A leucine in a helix near the target's N terminus lay at the heart of the site, where the first and third helices of a 78-residue minibinder met. The target was tubulin polymerization-promoting protein family member 2 from Lygus hesperus. All structures and outcomes described here were computed, with effects judged at the predicted interface, and none was measured.

Target sequence: MPENAVISSDLKALYEELYKVYTRYCQLGNHHTTTHLDSRSWKKLVMESGLLGGTYTRNDIDLTFVRVRTRQSNTINFEQFLQALDEVAHRSHNDINQVIYKVCSFYSSYTCDIPLPYSLCIHRSPL

Starting binder sequence: MKPPEDMTEEEMVLDMISMFQKIKETGDEEVKKEWLKRAKIYRKLKNSAYLKFVIRILKSIIKQIMKVYKEERRRANQ

Predicted starting complex, target first:
Amino acid sequence: MPENAVISSDLKALYEELYKVYTRYCQLGNHHTTTHLDSRSWKKLVMESGLLGGTYTRNDIDLTFVRVRTRQSNTINFEQFLQALDEVAHRSHNDINQVIYKVCSFYSSYTCDIPLPYSLCIHRSPL
Amino acid sequence: MKPPEDMTEEEMVLDMISMFQKIKETGDEEVKKEWLKRAKIYRKLKNSAYLKFVIRILKSIIKQIMKVYKEERRRANQ
């Protein structure tokens, strides 16, 4: 089985799941949008996904949103949302895949039991 | 390989994945350098949310891969 095909399939699945979460939270703020995530919905996503803790604090939630939004907008698009998750991962000393897993696992906790994609992880034998 | 200007989004994604796999299996710094170079070119040539997602995710994982290989090499030299 081509390993590149497995990696490609895993990336598509991860993208689709994360996009579903993003759009759901967009609609919590405004039922008519799937492309504009507001600050309150971003905060709710962070709180509900369990991303707070350790080095990522409540103050960081609002700062992250401000850093990724454009000056002309009070919402963020999906690309800016990904950038925000990158900043969460950096501040948390986590890999972005761990952050995305938490976001997707909470949203789909009982209906979607998807672990981290194996093909995207390093697996090294213990010494 | 065709010039980047003639590549489709799917071809670019598959190229990034192919090189990612080589990095994952070997920890080769030269392949990592080439990966980063091509990712920069592809992002400029295609305005694709999916391509940008792939590049962002794989770049983060590559960083972790290289840390593991560097630590393994350090311990092997003890």

That leucine, Leu11, belonged to a nonpolar patch with the target's Ile7, Leu14, Tyr15, Leu82 and Ile96, bordered by charged residues such as Glu3, Glu79, Asp86 and Arg124. Each design was made from the best so far, called the reference, and compared with it. The starting binder was the first reference.

The first design combined Ile17Val, Phe53Leu and Glu72Arg on the binder, and its predicted affinity roughly matched the reference. Val17, on helix 1, lost the target's Ser8 and Leu11. On helix 3, Leu53 kept the target's Tyr15 and reached Leu18 but left Leu11, Leu14 and Leu82, while Arg72 gave up the salt bridge to Arg124. A new contact between binder Ile57 and target Ile100 may have compensated in part. The edits were not kept.

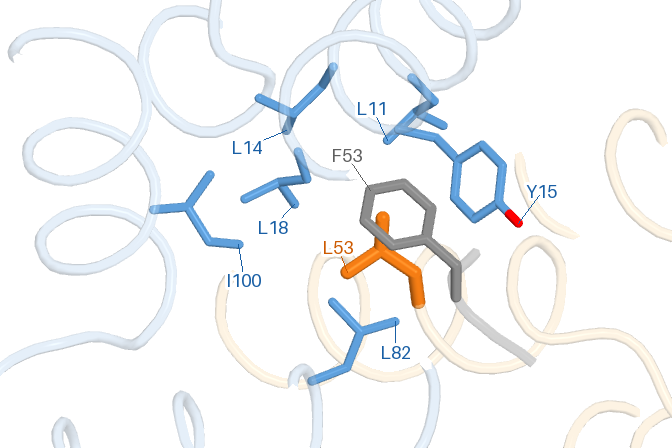
Binder edit Phe53Leu, old side chain gray and new orange, with target Leu11, Leu14, Tyr15, Leu18 and Leu82 in blue. Dashes in these pictures mark polar contacts in a single prediction; a bond that most other predictions lack is treated as absent in the text.

Following Glu25Met, the modelled complex was about as stable as before. Neither side chain at this helix 1 position held a steady contact with the target, so the added hydrophobicity apparently had nothing to act on.

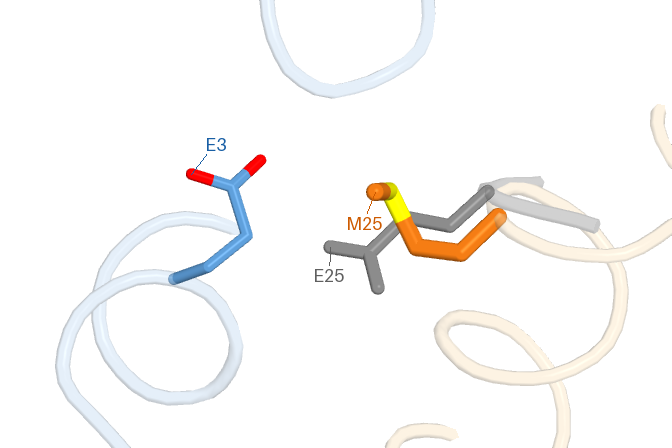
Binder edit Glu25Met, shown with target Glu3.

The design carrying Ser18Ala, Gln21Asn and Ile57Asp fell far short of the reference in predicted binding, and could not be placed reliably on the target. Binder Ser18 had only grazed the target's Asn4, Gln21 had rested on Ile7, and Ile57 had lain against Leu11 and Ile96. The cost of burying a carboxylate between those nonpolar residues was the likeliest cause, although Asp57 was never tried alone.

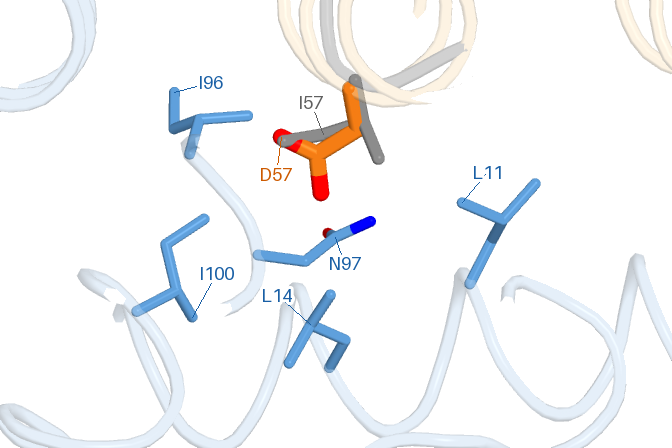
Binder edit Ile57Asp, laid onto the earlier pose, with target Leu11, Leu14, Ile96, Asn97 and Ile100.

For Arg75Tyr, the computed change in binding was negligible. Near the end of helix 3, neither arginine nor tyrosine engaged the target consistently, and the loss of packing between binder Glu72 and target Arg124 carried no evident cost.

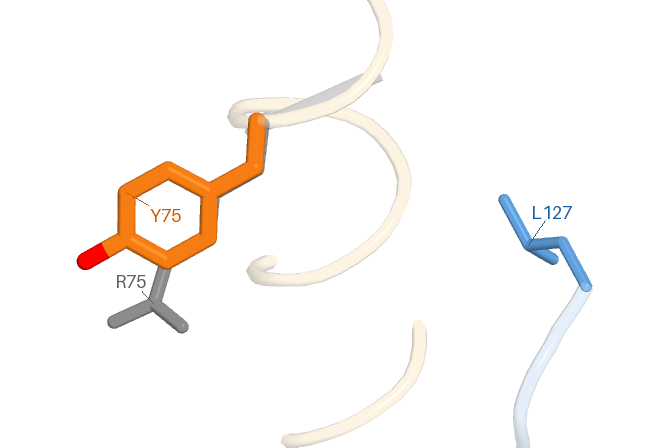
Binder edit Arg75Tyr, shown with target Leu127.

With Leu14Gln on the binder, predicted affinity stayed level with the reference. The leucine had merely brushed the target's Ser8, whereas the amide formed a hydrogen bond to it, and binder Lys24 gained a salt bridge to target Glu3. Exposed polar pairs compete with water, which may explain why they added so little.

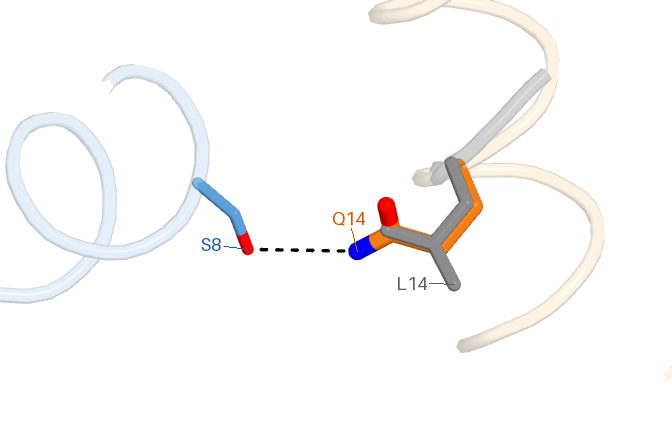
Binder edit Leu14Gln, shown with target Ser8.

After Ile65Leu, the complex was predicted to be equally stable. Both isomers lay against Ile122 in a target loop, suggesting that this helix 3 contact was indifferent to where the side chain branched.

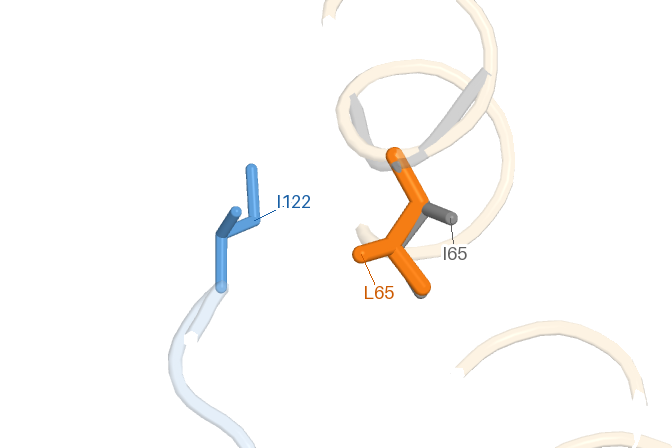
Binder edit Ile65Leu with target Ile122, the old binder laid onto the new pose.

The design with Ile17Val alone underperformed the reference in predicted binding. Isoleucine had spanned the target's Asn4, Ile7, Ser8 and Leu11; valine, one carbon shorter, reached only Asn4 and Ile7. Binder Lys52 also lost its salt bridge to target Glu79. Reach toward Leu11 therefore seemed to matter, though the contacts did not settle why the same edit had been tolerated in the first design.

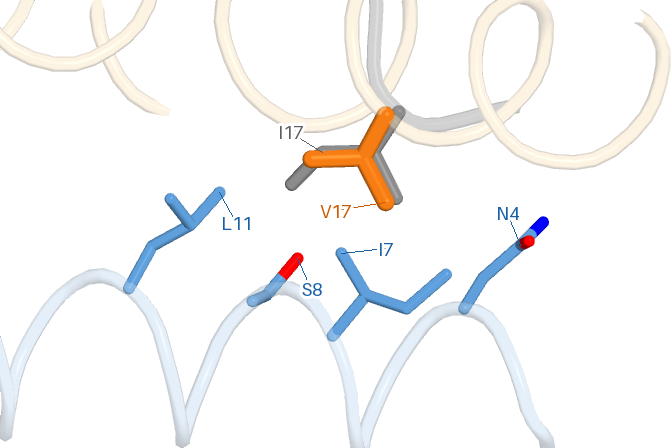
Binder edit Ile17Val, shown with target Asn4, Ile7, Ser8 and Leu11.

Together, Leu14Ile, Phe20Tyr and Gln64Met made no appreciable difference to computed binding. Binder Ile14 stayed marginal, and Tyr20 left the target's Ile7 to skim Ser119, Leu120 and Cys121. Met64 kept the glutamine's contact with target Asp95 and added Ile122, while binder Lys24 lost its hydrogen bond to the backbone of target Ser119. Gains and losses may have cancelled.

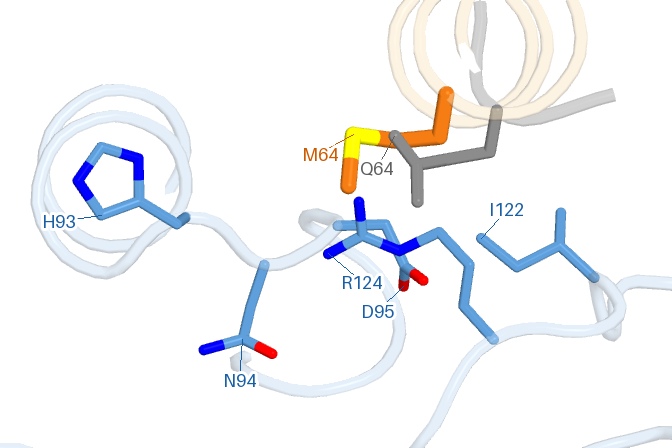
Binder edit Gln64Met, shown with target His93, Asn94, Asp95, Ile122 and Arg124.

Phe20Asn, Lys24His and Ile65Val lowered predicted affinity sharply and left the binder's placement uncertain. In the reference, Phe20 had covered the target's Ile7, Lys24 had bonded to the Ser119 backbone, and Ile65 had met Ile122. Each replacement was shorter, and asparagine also put a polar group where a ring had been, but the blame could not be divided among them.

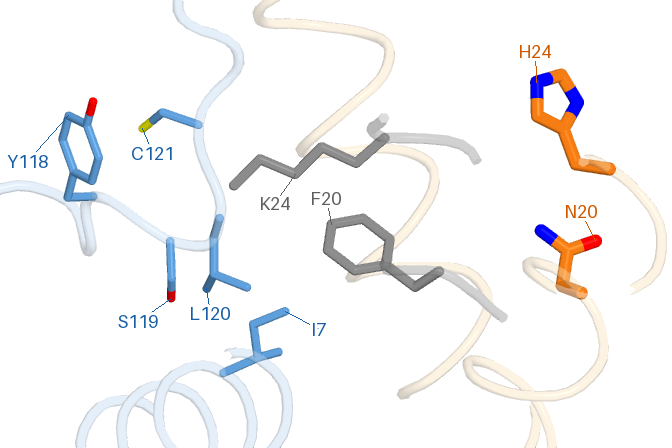
Binder edits Lys24His and Phe20Asn, laid onto the earlier pose, with target Ile7, Tyr118, Ser119, Leu120 and Cys121.

Following Ile17Tyr, the modelled complex was much less stable. The ring still touched the target's Ile7 and Leu11 but lost Asn4 and Ser8. Binder Phe20 came away from target Ile7, and binder Ile57 from target Leu11, losses that new contacts from binder Leu14 and Tyr50 did not offset. Where valine had seemed too short, tyrosine appeared bulky enough to displace its neighbours.

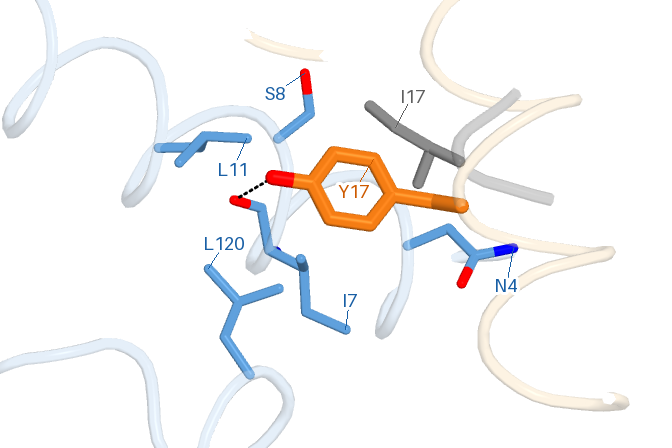
Binder edit Ile17Tyr, shown with target Asn4, Ile7, Ser8, Leu11 and Leu120.

The design with Ile17Gln, Ala49Pro and Glu72Thr trailed the reference badly in predicted binding. Gln17 made only glancing contact with the target's Asn4, Ser8 and Leu11, and Thr72 lost Arg124. Pro49, like the alanine, hardly met the target's Tyr15, but may have altered the backbone of helix 3. A polar residue at 17 was a plausible cause, given that position's sensitivity, though it was not isolated.

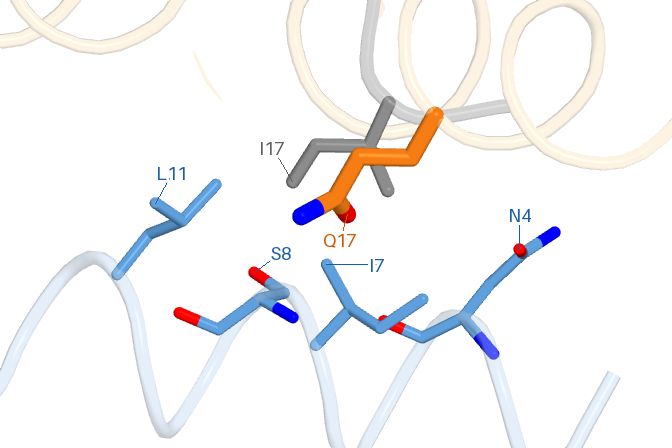
Binder edit Ile17Gln, shown with target Asn4, Ile7, Ser8 and Leu11.

For Glu25Gly, Phe53Gln and Ile61Leu, the computed change in binding was a large decrease, with no dependable docking arrangement. Binder Phe53 had covered the target's Leu11, Leu14, Tyr15 and Leu82, a surface better suited to a ring or the earlier leucine than to an amide. Glycine could also have loosened helix 1, and Leu61 could have disturbed the contacts with target Asn97 and Leu120.

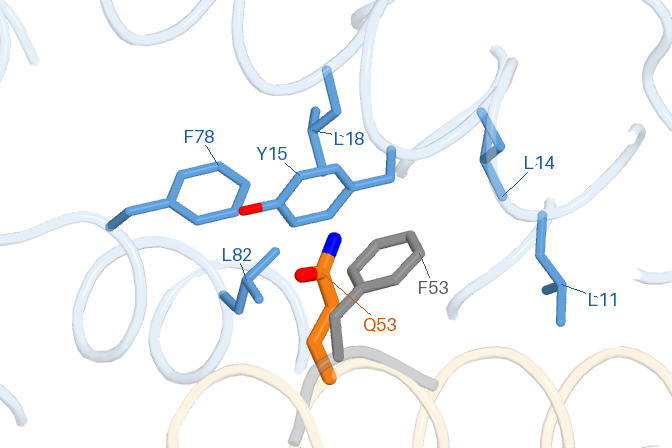
Binder edit Phe53Gln, shown with target Leu11, Leu14, Tyr15, Leu18, Phe78 and Leu82.

Glu25Gln left predicted affinity essentially unchanged. The neutral amide came just within reach of the target's Glu3, where the glutamate had held no lasting contact. As with methionine, removing this charge brought no evident benefit.

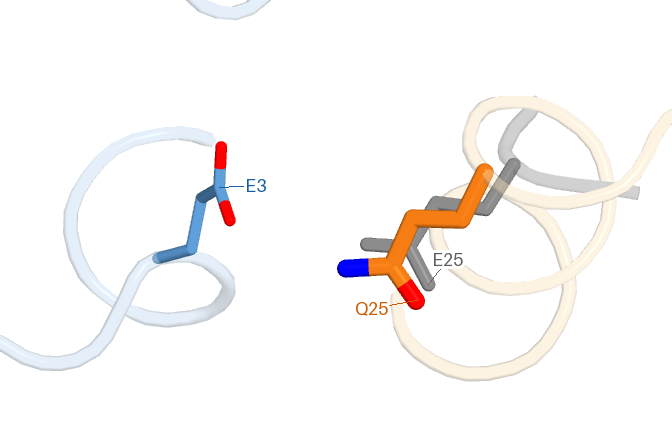
Binder edit Glu25Gln, shown with target Glu3.

After Gln21Ile, the complex was predicted to be about as stable as the reference. Isoleucine extended the contact from the target's Ile7 to Glu3 and Asn4, and binder Lys24 paired with Glu3. Binder Glu72, however, lost its salt bridge to target Arg124, perhaps offsetting the gain. The starting binder remained the reference.

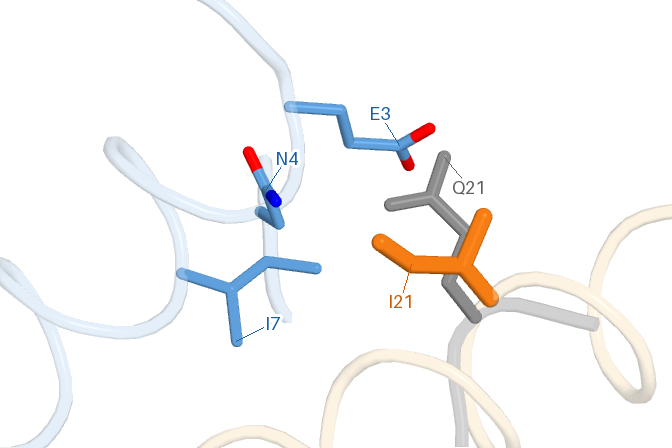
Binder edit Gln21Ile, shown with target Glu3, Asn4 and Ile7.

The Ile57Val design outperformed the reference in predicted binding. Valine kept the target's Leu11, gave up Ile96 and formed a backbone hydrogen bond to Asn97. Elsewhere, binder Lys24 bridged to target Glu3, Ala49 met target Glu79 and Ile61 reached target Leu116, although binder Phe53 lost Leu11 and Leu82. A smaller side chain that stayed nonpolar, unlike aspartate, probably let helix 3 settle differently. This design became the reference.

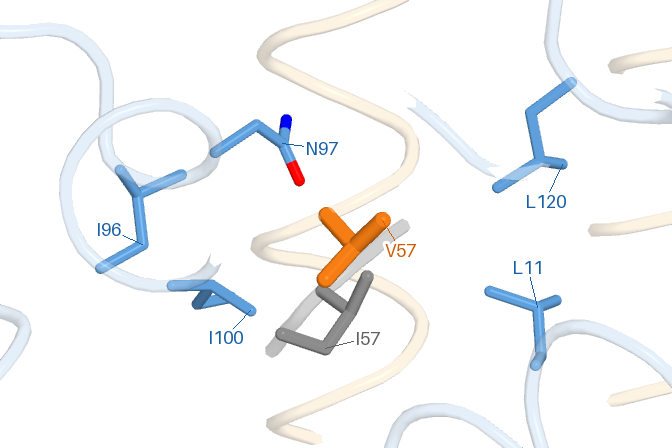
Binder edit Ile57Val, shown with target Leu11, Ile96, Asn97, Ile100 and Leu120.

For Gln21Ile, Arg56Leu and Ser60Gly, added to Val57, the computed change in binding was an increase. Ile21 added the target's Asn4 to Glu3 and Ile7. Leu56 kept the arginine's contact with target Asp86 and reached nonpolar Ile96, while Gly60 gave up serine's hydrogen bonds to target Asp95 and Asn97. Binder Phe53 regained target Leu11, and Ala49 gained a backbone hydrogen bond to target Glu79. Better packing may have outweighed the lost polar bonds, but no single edit could be credited, and Gln21Ile alone had been neutral in the starting binder. All three were carried into the new reference.

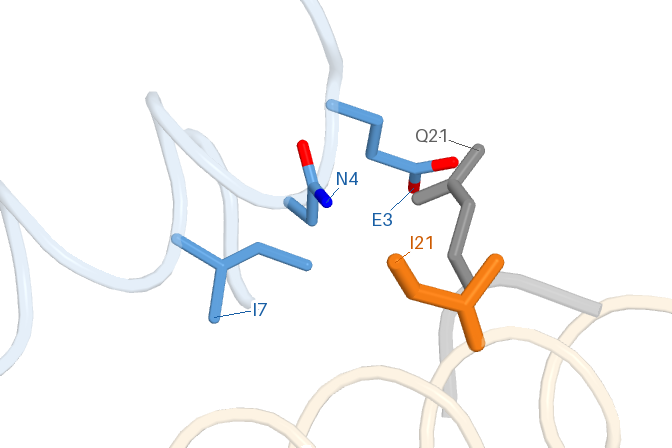
Binder edit Gln21Ile, shown with target Glu3, Asn4 and Ile7.

With Gln64Val, predicted affinity matched the reference. Both side chains only skirted the target's Asp95 and Ile122, leaving little to gain or lose, and the edit was not kept.

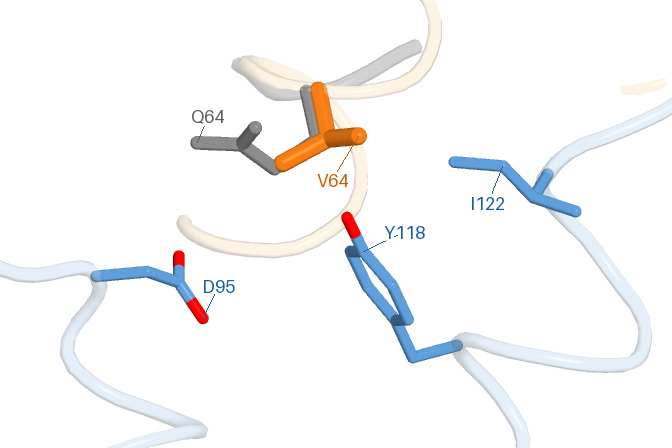
Binder edit Gln64Val, shown with target Asp95, Tyr118 and Ile122.

The best design thus carried Gln21Ile, Arg56Leu, Ile57Val and Ser60Gly. It was predicted to bind far better than the starting binder, with a confidently modelled interface.

Final binder sequence: MKPPEDMTEEEMVLDMISMFIKIKETGDEEVKKEWLKRAKIYRKLKNSAYLKFVILVLKGIIKQIMKVYKEERRRANQ

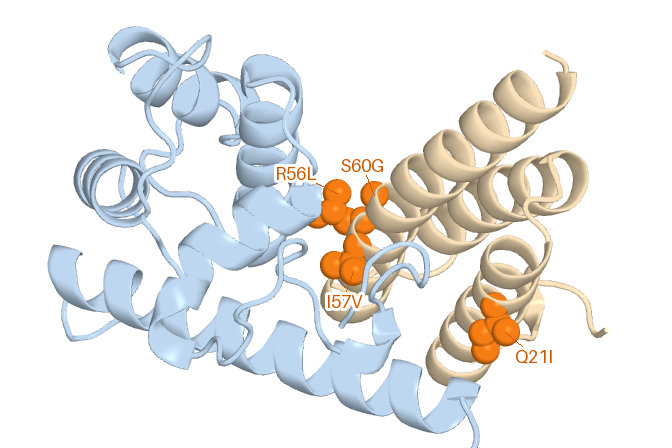
The final complex, with the target pale blue, the binder pale orange and the side chains changed from the start as orange spheres.

The predictions favored closely fitted nonpolar side chains around the target's Leu11. On the binder, that meant isoleucine at 17, valine at 54 and 57, and a large hydrophobe at 53, where phenylalanine also covered the target's Leu14, Tyr15, Leu18 and Leu82. Binder Phe20 and Ile21 covered target Ile7, and binder Tyr50 lay against Lys12 and Tyr15. Farther along helix 3, Leu56 and Gly60 were favored as a set with Ile21, while aliphatic residues at 61 and 65 met the target's Leu116, Leu120 and Ile122.

At the rim, binder Lys24, Lys52 and Glu72 paired with target Glu3, Glu79 and Arg124, although extra polar contacts did not reliably improve predicted binding, and binder positions 14, 25, 64 and 75 offered little leverage. The predictions argued against shrinking or enlarging binder residue 17 and, less certainly because those edits came in groups, against small polar or charged side chains at 17, 20, 53 and 57.